A binder for this site on Putative RNase AF_2433, from Archaeoglobus fulgidus, faces a mixed surface. Leucines, valines and a tryptophan lie among lysines, arginines and acidic residues, so covering the nonpolar groups risks stripping water from charges that then need new partners. All structures and binding effects here are computed predictions, not measurements.

Target: MRRERYLEKIEYIVEALSEIPERVKTPIEVSGVFYNLLTSIESAMDISAMLVKDLGGRVEDDYSNVEMLKELGIIDEELAEGLKKCNGLRNWLVHRYNRVDKELVLSSVEEVKALLLKFIQRVEDVLEKIEP

Starting minibinder: SEEEAEEILRALIRKAEAAGPYVMLDALYDVFQEIERLEDAGREELAEALARAFRRYVRRRRQ

A model of the two together, with the target as the first chain:
């Protein structure tokens, strides 16, 4: 039951990232990439909270949950800092949508994808150890 | 001023380049935070100038 919920979140991220086109040509495609990045980051933060809880930590805000995973040895400092910056980008976009140039966000797409895929691999590794 | 905004941007970009392999994400994060800080301090014109400077940087880098 619990493992299945992790897998649902992971599959969402993988699908959302795979739907990002190689070239972004139209305003509709820009909006689609923006949405997929935002929801992928949100799903990664949900996974972080779920892991903190399952590992006996105190679930707090998304930044604190990511920091806790680093303190627990689940993710290294580079990945933790990257995920915190992804979360900062998501929060900025949610609260200041009309003031953010979406094309500026697109400049970080490949870095965000790399961070999220690395995070997913760490999560899968941890789940294997918990439920061999 | 635009010149002041360019100086701020250069400092933020150098910081992002020193921080690691995710330069654009780091730069986005730091620039957005600086824009918010400038707006909260009532320096909206400088915040807009910083946004313009950053947009020029992103465009040049993607080319």
């Amino acid at each position: 039951m619990r493992r299945e919920r992790y897998l649902e979140k992971i599959e969402y991220i993988v699908e959302a990232l795979s739907e990002i086109p190689e070239r972004v040509k139209t305003p509709i495609e820009v909006s689609g990439v923006f949405y997929n990045l935002l929801t992928s980051i949100e799903s990664a933060m949900d996974i972080s909270a779920m892991l903190v809880k399952d590992l006996g930590g105190r679930v707090e805000d998304d930044y604190s949950n990511v920091e806790m995973l680093k303190e627990l040895g689940i993710i290294d400092e580079e990945l933790a800092e990257g995920l915190k910056k992804c979360n900062g980008l998501r929060n900025w976009l949610v609260h200041r949508y009309n003031r953010v140039d979406k094309e500026l966000v697109l400049s970080s797409v490949e870095e965000v994808k790399a961070l999220l895929l690395k995070f997913i691999q760490r999560v899968e590794d941890v789940l294997e150890k918990i439920e061999p | 001023s635009e010149e002041e905004a360019e100086e701020i941007l250069r400092a933020l970009i150098r910081k992002a380049e020193a921080a690691g392999p995710y330069v654009m994400l780091d730069a986005l994060y730091d620039v957005f935070q600086e824009i918010e800080r400038l707006e909260d301090a009532g320096r909206e014109e400088l915040a807009e100038a910083l946004a313009r400077a950053f947009r020029r940087y992103v465009r040049r880098r993607r080319q």

The binder has 63 residues, and every residue named with a higher number belongs to the target. At the start, binder helix 2 lies along the site, assisted by the preceding loop and helix 3. Each design makes replacements in the incumbent, the best design so far, and they carry forward only if it takes the incumbent's place.

## Design 1

What does D26N/Y29V do in helix 2?

Result: It slightly outperforms the start in silico and becomes the incumbent. N26 gives up the aspartate's salt bridge to target K85, but binder D30 takes it over. The tyrosine lay against K85 and G88, whereas the smaller valine meets K85 and L89. A compact nonpolar group may suit this spot, though neither replacement is tested alone.

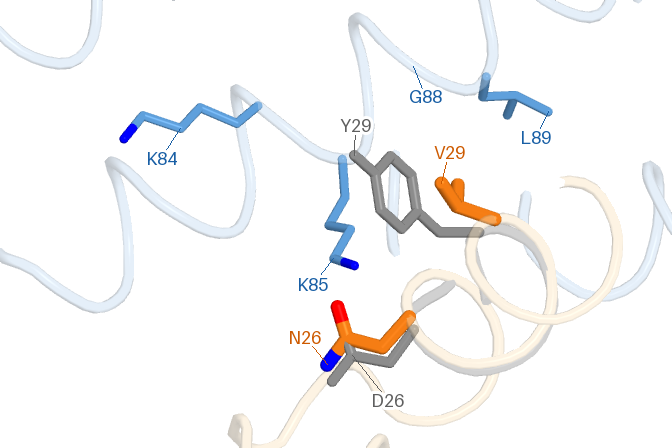
Y29V and D26N near K85, G88 and L89, with old side chains gray, new ones orange and target residues blue. In every panel, a dashed line is a polar contact in that particular model; only those that persist from model to model count as bonds in the text.

## Design 2

How does R10K/F32L/L46E/V58L compare?

Result: It ties with the incumbent in silico. Leucine at 32 keeps the phenylalanine's contact with target W92 but loses L104 and V105. In helix 3, L58 extends beyond L104 to E103 and S107, so gain and loss may cancel. Positions 10 and 46 make no lasting target contact.

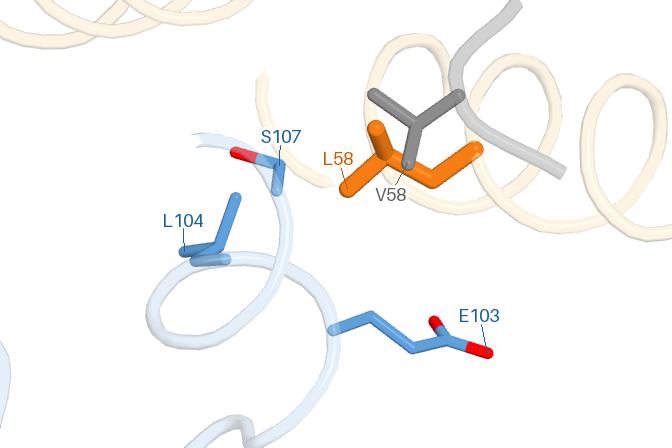
V58L beside target E103, L104 and S107.

## Design 3

What if V29F/F32L moves the aromatic ring along helix 2?

Result: The design underperforms in silico. F29 rests on target G88 instead of K85 and L89, and L32 again keeps only W92. Binder Y22 and V23 also lose their contacts with E111. A ring at 29 seems a poor substitute for one at 32.

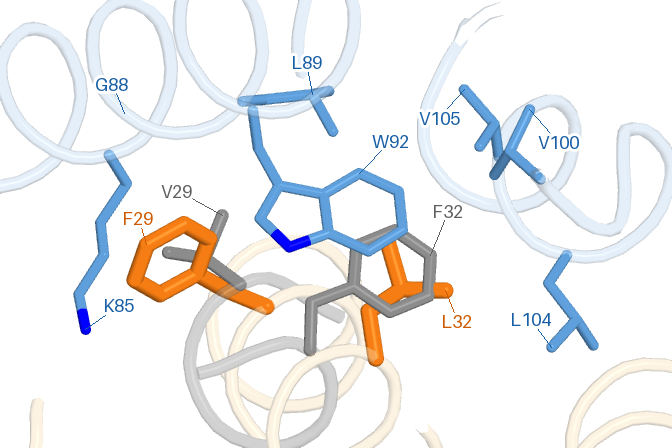
V29F and F32L among target K85, G88, L89, W92, L104 and V105.

## Design 4

What comes of V23P/M24R/N26Y/V58L?

Result: Predicted performance is about level. Proline has no amide hydrogen, so position 23 loses its backbone hydrogen bond to target E111. R24 keeps its own bond to E111 but leaves S107. Y26 now leans on K85 and L58 adds S107, perhaps offsetting these losses and that of the salt bridge from binder E36 to R96.

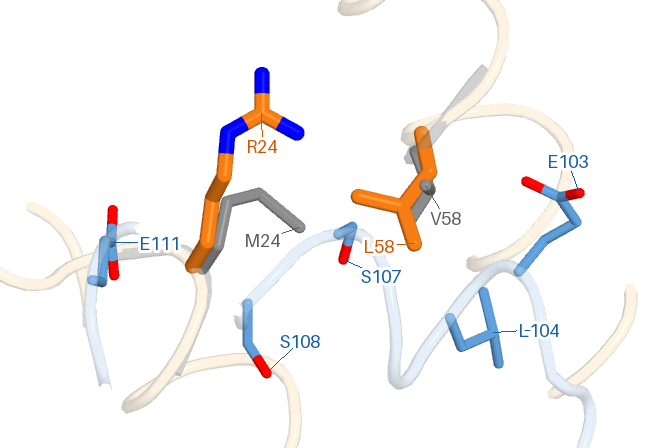
M24R and V58L near target L104, S107 and E111.

## Design 5

Does Y22F/M24K/N26K change anything?

Result: It matches the incumbent in silico. In the loop, F22 retains target E111 and L115 and adds A114, suggesting that the tyrosine hydroxyl is dispensable. K24 shifts its packing from S107 to E111 and preserves the backbone bond, while K26, like the asparagine, only grazes K85.

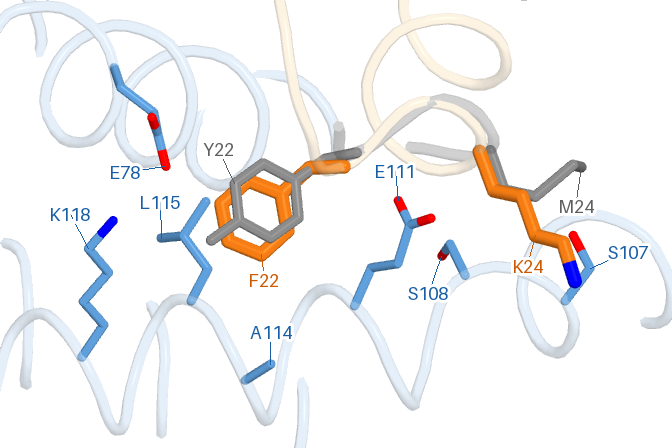
Y22F and M24K near target S107, E111, A114 and L115.

## Design 6

How does F32I/R55N/R59N fare?

Result: In silico, it slightly underperforms. I32 holds target W92 but not L104 or V105. In helix 3, N55 exchanges a salt bridge with D101 for a hydrogen bond to its backbone, and N59 loses the bridge to E103. Reduced packing or reduced charge pairing could be responsible.

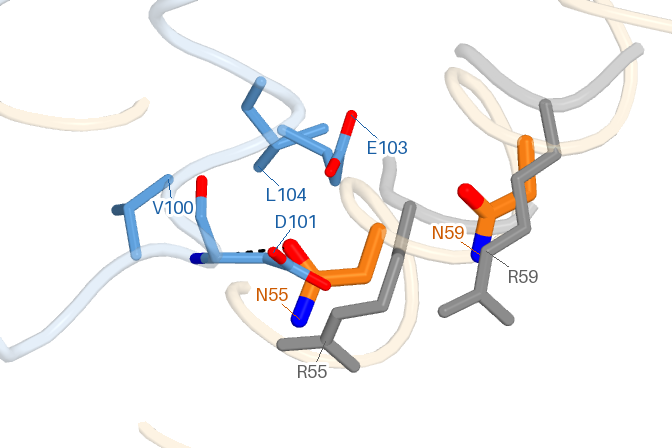
R55N and R59N near target D101, E103 and L104.

## Design 7

What happens with P21E/V23K/N26E/E36Y?

Result: It underperforms in silico. In the incumbent, P21 touches target E78, the V23 backbone bonds to E111, N26 brushes K85 and E36 pairs with R96. The new design cannot be placed reliably, so its contacts are unknown. Repulsion between E21 and E78 is one conjecture.

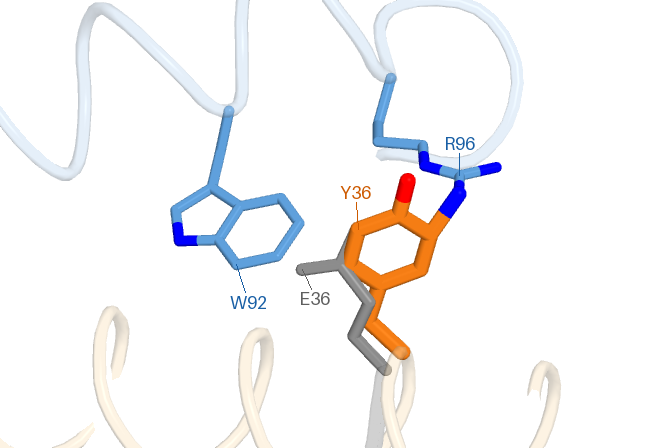
E36Y with target W92 and R96.

## Design 8

Where does M24H/E36Y/R55K/V58A land?

Result: This combination underperforms the incumbent in silico. Y36 still touches target R96 but cannot pair with its charge, and the short A58 scarcely reaches L104. H24 gains a hydrogen bond to S107 and K55 maintains the bridge to D101, apparently without making up the deficit.

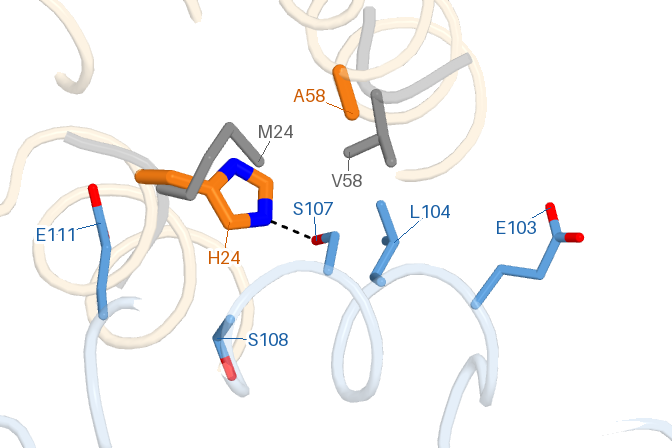
M24H and V58A near target L104, S107, S108 and E111.

## Design 9

What is the effect of M24I/V29Y?

Result: The pair slightly underperforms in silico. I24 broadens the methionine's packing on target S107 to include S108 and E111. The restored tyrosine trades L89 for G88, and binder D30 loses its bridge to K85. This reverses part of Design 1, making tyrosine the likelier liability.

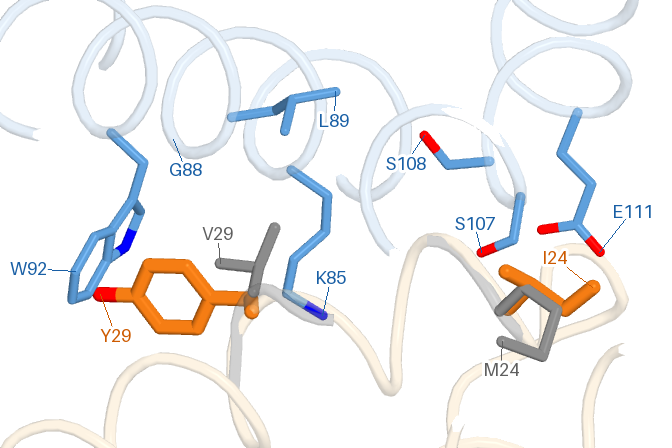
M24I and V29Y near target K85, G88, L89, S107, S108 and E111.

## Design 10

How does the binder respond to P21H/L25A/F32R/F54I?

Result: It underperforms in silico by a wide margin. No trustworthy placement emerges, so only the old contacts can guide us. L25 nestles among target K85, L89, S108 and V112, F32 covers W92, L104 and V105, F54 meets L104, and P21 meets E78. Shortening L25 while putting a charge at 32 plausibly dismantles the nonpolar centre of the interface.

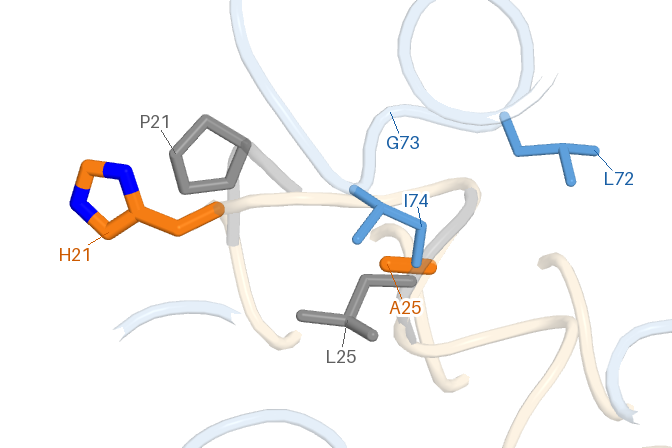
L25A and P21H near target L72, G73 and I74, with the old binder overlaid on the new pose.

## Design 11

What does E44P/R59A do in helix 3?

Result: The computed standing hardly moves. Position 44 has no persistent target contact before or after. A59 forfeits the arginine's salt bridge to target E103, which suggests that this pair contributes little, as is common for charges exposed to water.

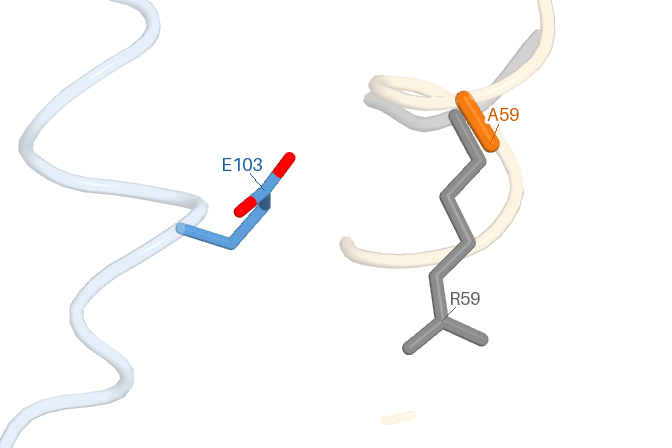
R59A beside target E103.

## Design 12

What follows from D40R/R59P?

Result: The design slightly underperforms in silico. Neither residue at 40 engages the target steadily, and P59 loses E103, as alanine did. Binder E36 also parts from R96, but Designs 2 and 4 tolerate that. The contacts do not clearly explain the drop.

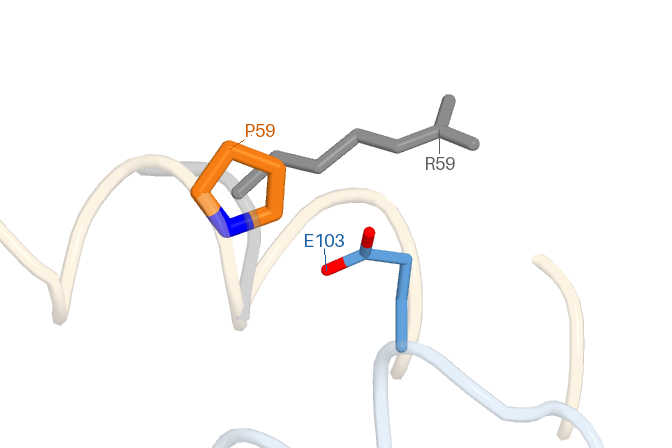
R59P beside target E103.

## Design 13

How does F32Y/E36I/R55S perform?

Result: It underperforms in silico. Y32 keeps target W92 and bonds to the D101 backbone, but leaves L104 and V105. I36 lies against W92 and R96 without the glutamate's salt bridge, and S55 offers D101 only a hydrogen bond while losing L104. Giving up both charge pairs along with this packing may outweigh new bridges from binder E44 and E48 to R99.

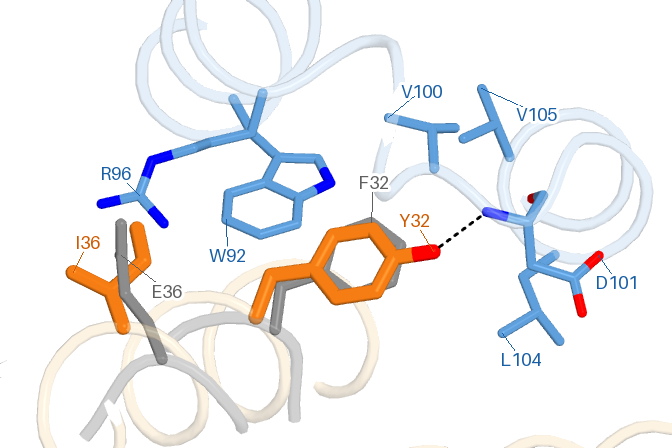
F32Y and E36I near target W92, R96, D101, L104 and V105.

## Design 14

What does M24I/N26V/Q33D bring to helix 2?

Result: It far outperforms the incumbent in silico and replaces it. I24 again spreads across target S107, S108 and E111. V26 settles against K85, whose long hydrocarbon stem suits a nonpolar neighbour. D33 accepts a hydrogen bond from W92, where glutamine had no stable contact. Since I24 also appears in Design 9, it does not ensure a gain, and the credit cannot be divided.

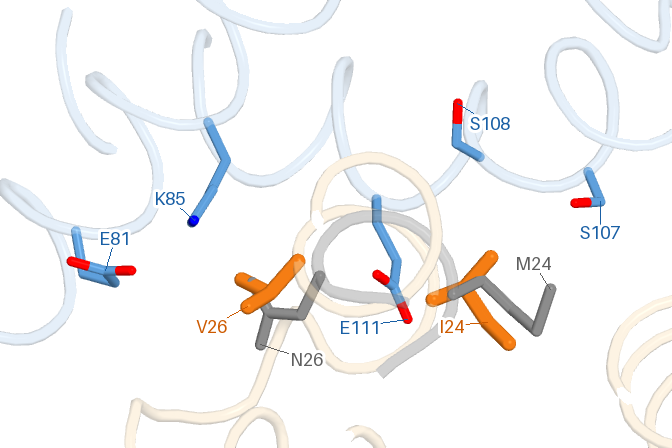
M24I and N26V near target K85, S107, S108 and E111.

## Design 15

How does V23P/I35R/D40R compare?

Result: It draws level with the new incumbent in silico. P23 again sacrifices a backbone bond to target E111. Positions 35 and 40, previously out of contact, now bring positive charge toward target arginines: R35 skims R99, and R40 sits near R96. Binder E36 loses its bridge to R99, with no evident net cost.

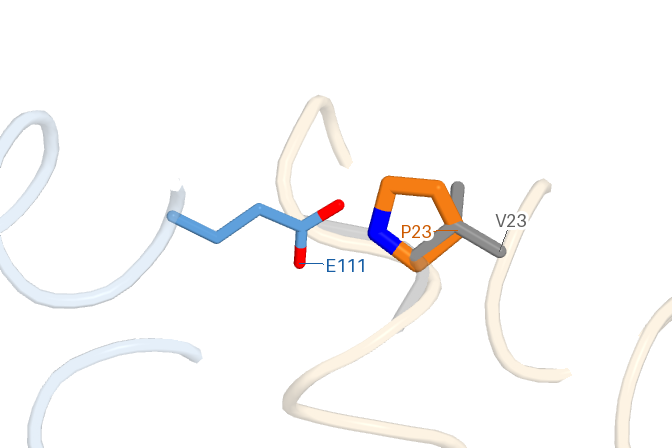
V23P beside target E111.

## Design 16

What happens with I35R/A51I/R59P/R62Q?

Result: It outperforms in silico and becomes the incumbent. Unlike isoleucine, R35 lies along target R99 and hydrogen-bonds to its backbone, which may outweigh their like charges. I51 comes just within reach of D101 and L104, P59 drops a marginal contact with E103, and position 62 stays clear. I35R and R59P each appear earlier without a gain, so the benefit probably depends on the combination.

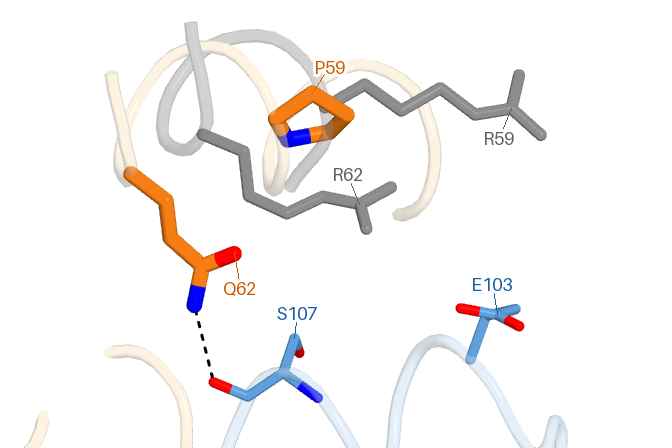
R62Q and R59P near target E103 and S107.

## What this target wants

Design 16 is the best overall and far outperforms the start in silico. It carries M24I/D26V/Y29V/Q33D/I35R/A51I/R59P/R62Q.

Final sequence: SEEEAEEILRALIRKAEAAGPYVILVALVDVFDERERLEDAGREELAEALIRAFRRYVPRRQQ

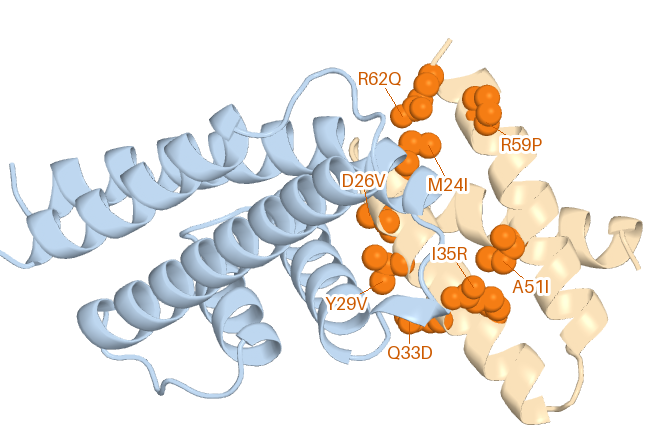
The final complex, with the target pale blue, the binder pale orange and side chains that differ from the start as orange spheres.

The predictions favor a helix with a nonpolar face: I24 against target S107 and S108, L25 reaching L89 and V112, compact valines at 26 and 29 beside K85, and F32 on W92 and V105. Binder L28, F54 and V58 cover target L104, and an aromatic ring at 22 rests on L115.

Around this face, they favor polar partners. Backbone amides at the start of helix 2 meet target E111, although the one at 23 appears expendable. Binder D30, E36 and E39 pair with K85, R96 and R99 respectively, D33 bonds to W92, R35 to the R99 backbone, and R55 pairs with D101.

Designs fare worse in silico when they carry a ring at 29, alanine at 25 or 58, arginine at 32, or an uncharged residue at 36 or 55. Each of these comes with other replacements, so they are patterns to avoid whose individual costs remain unknown.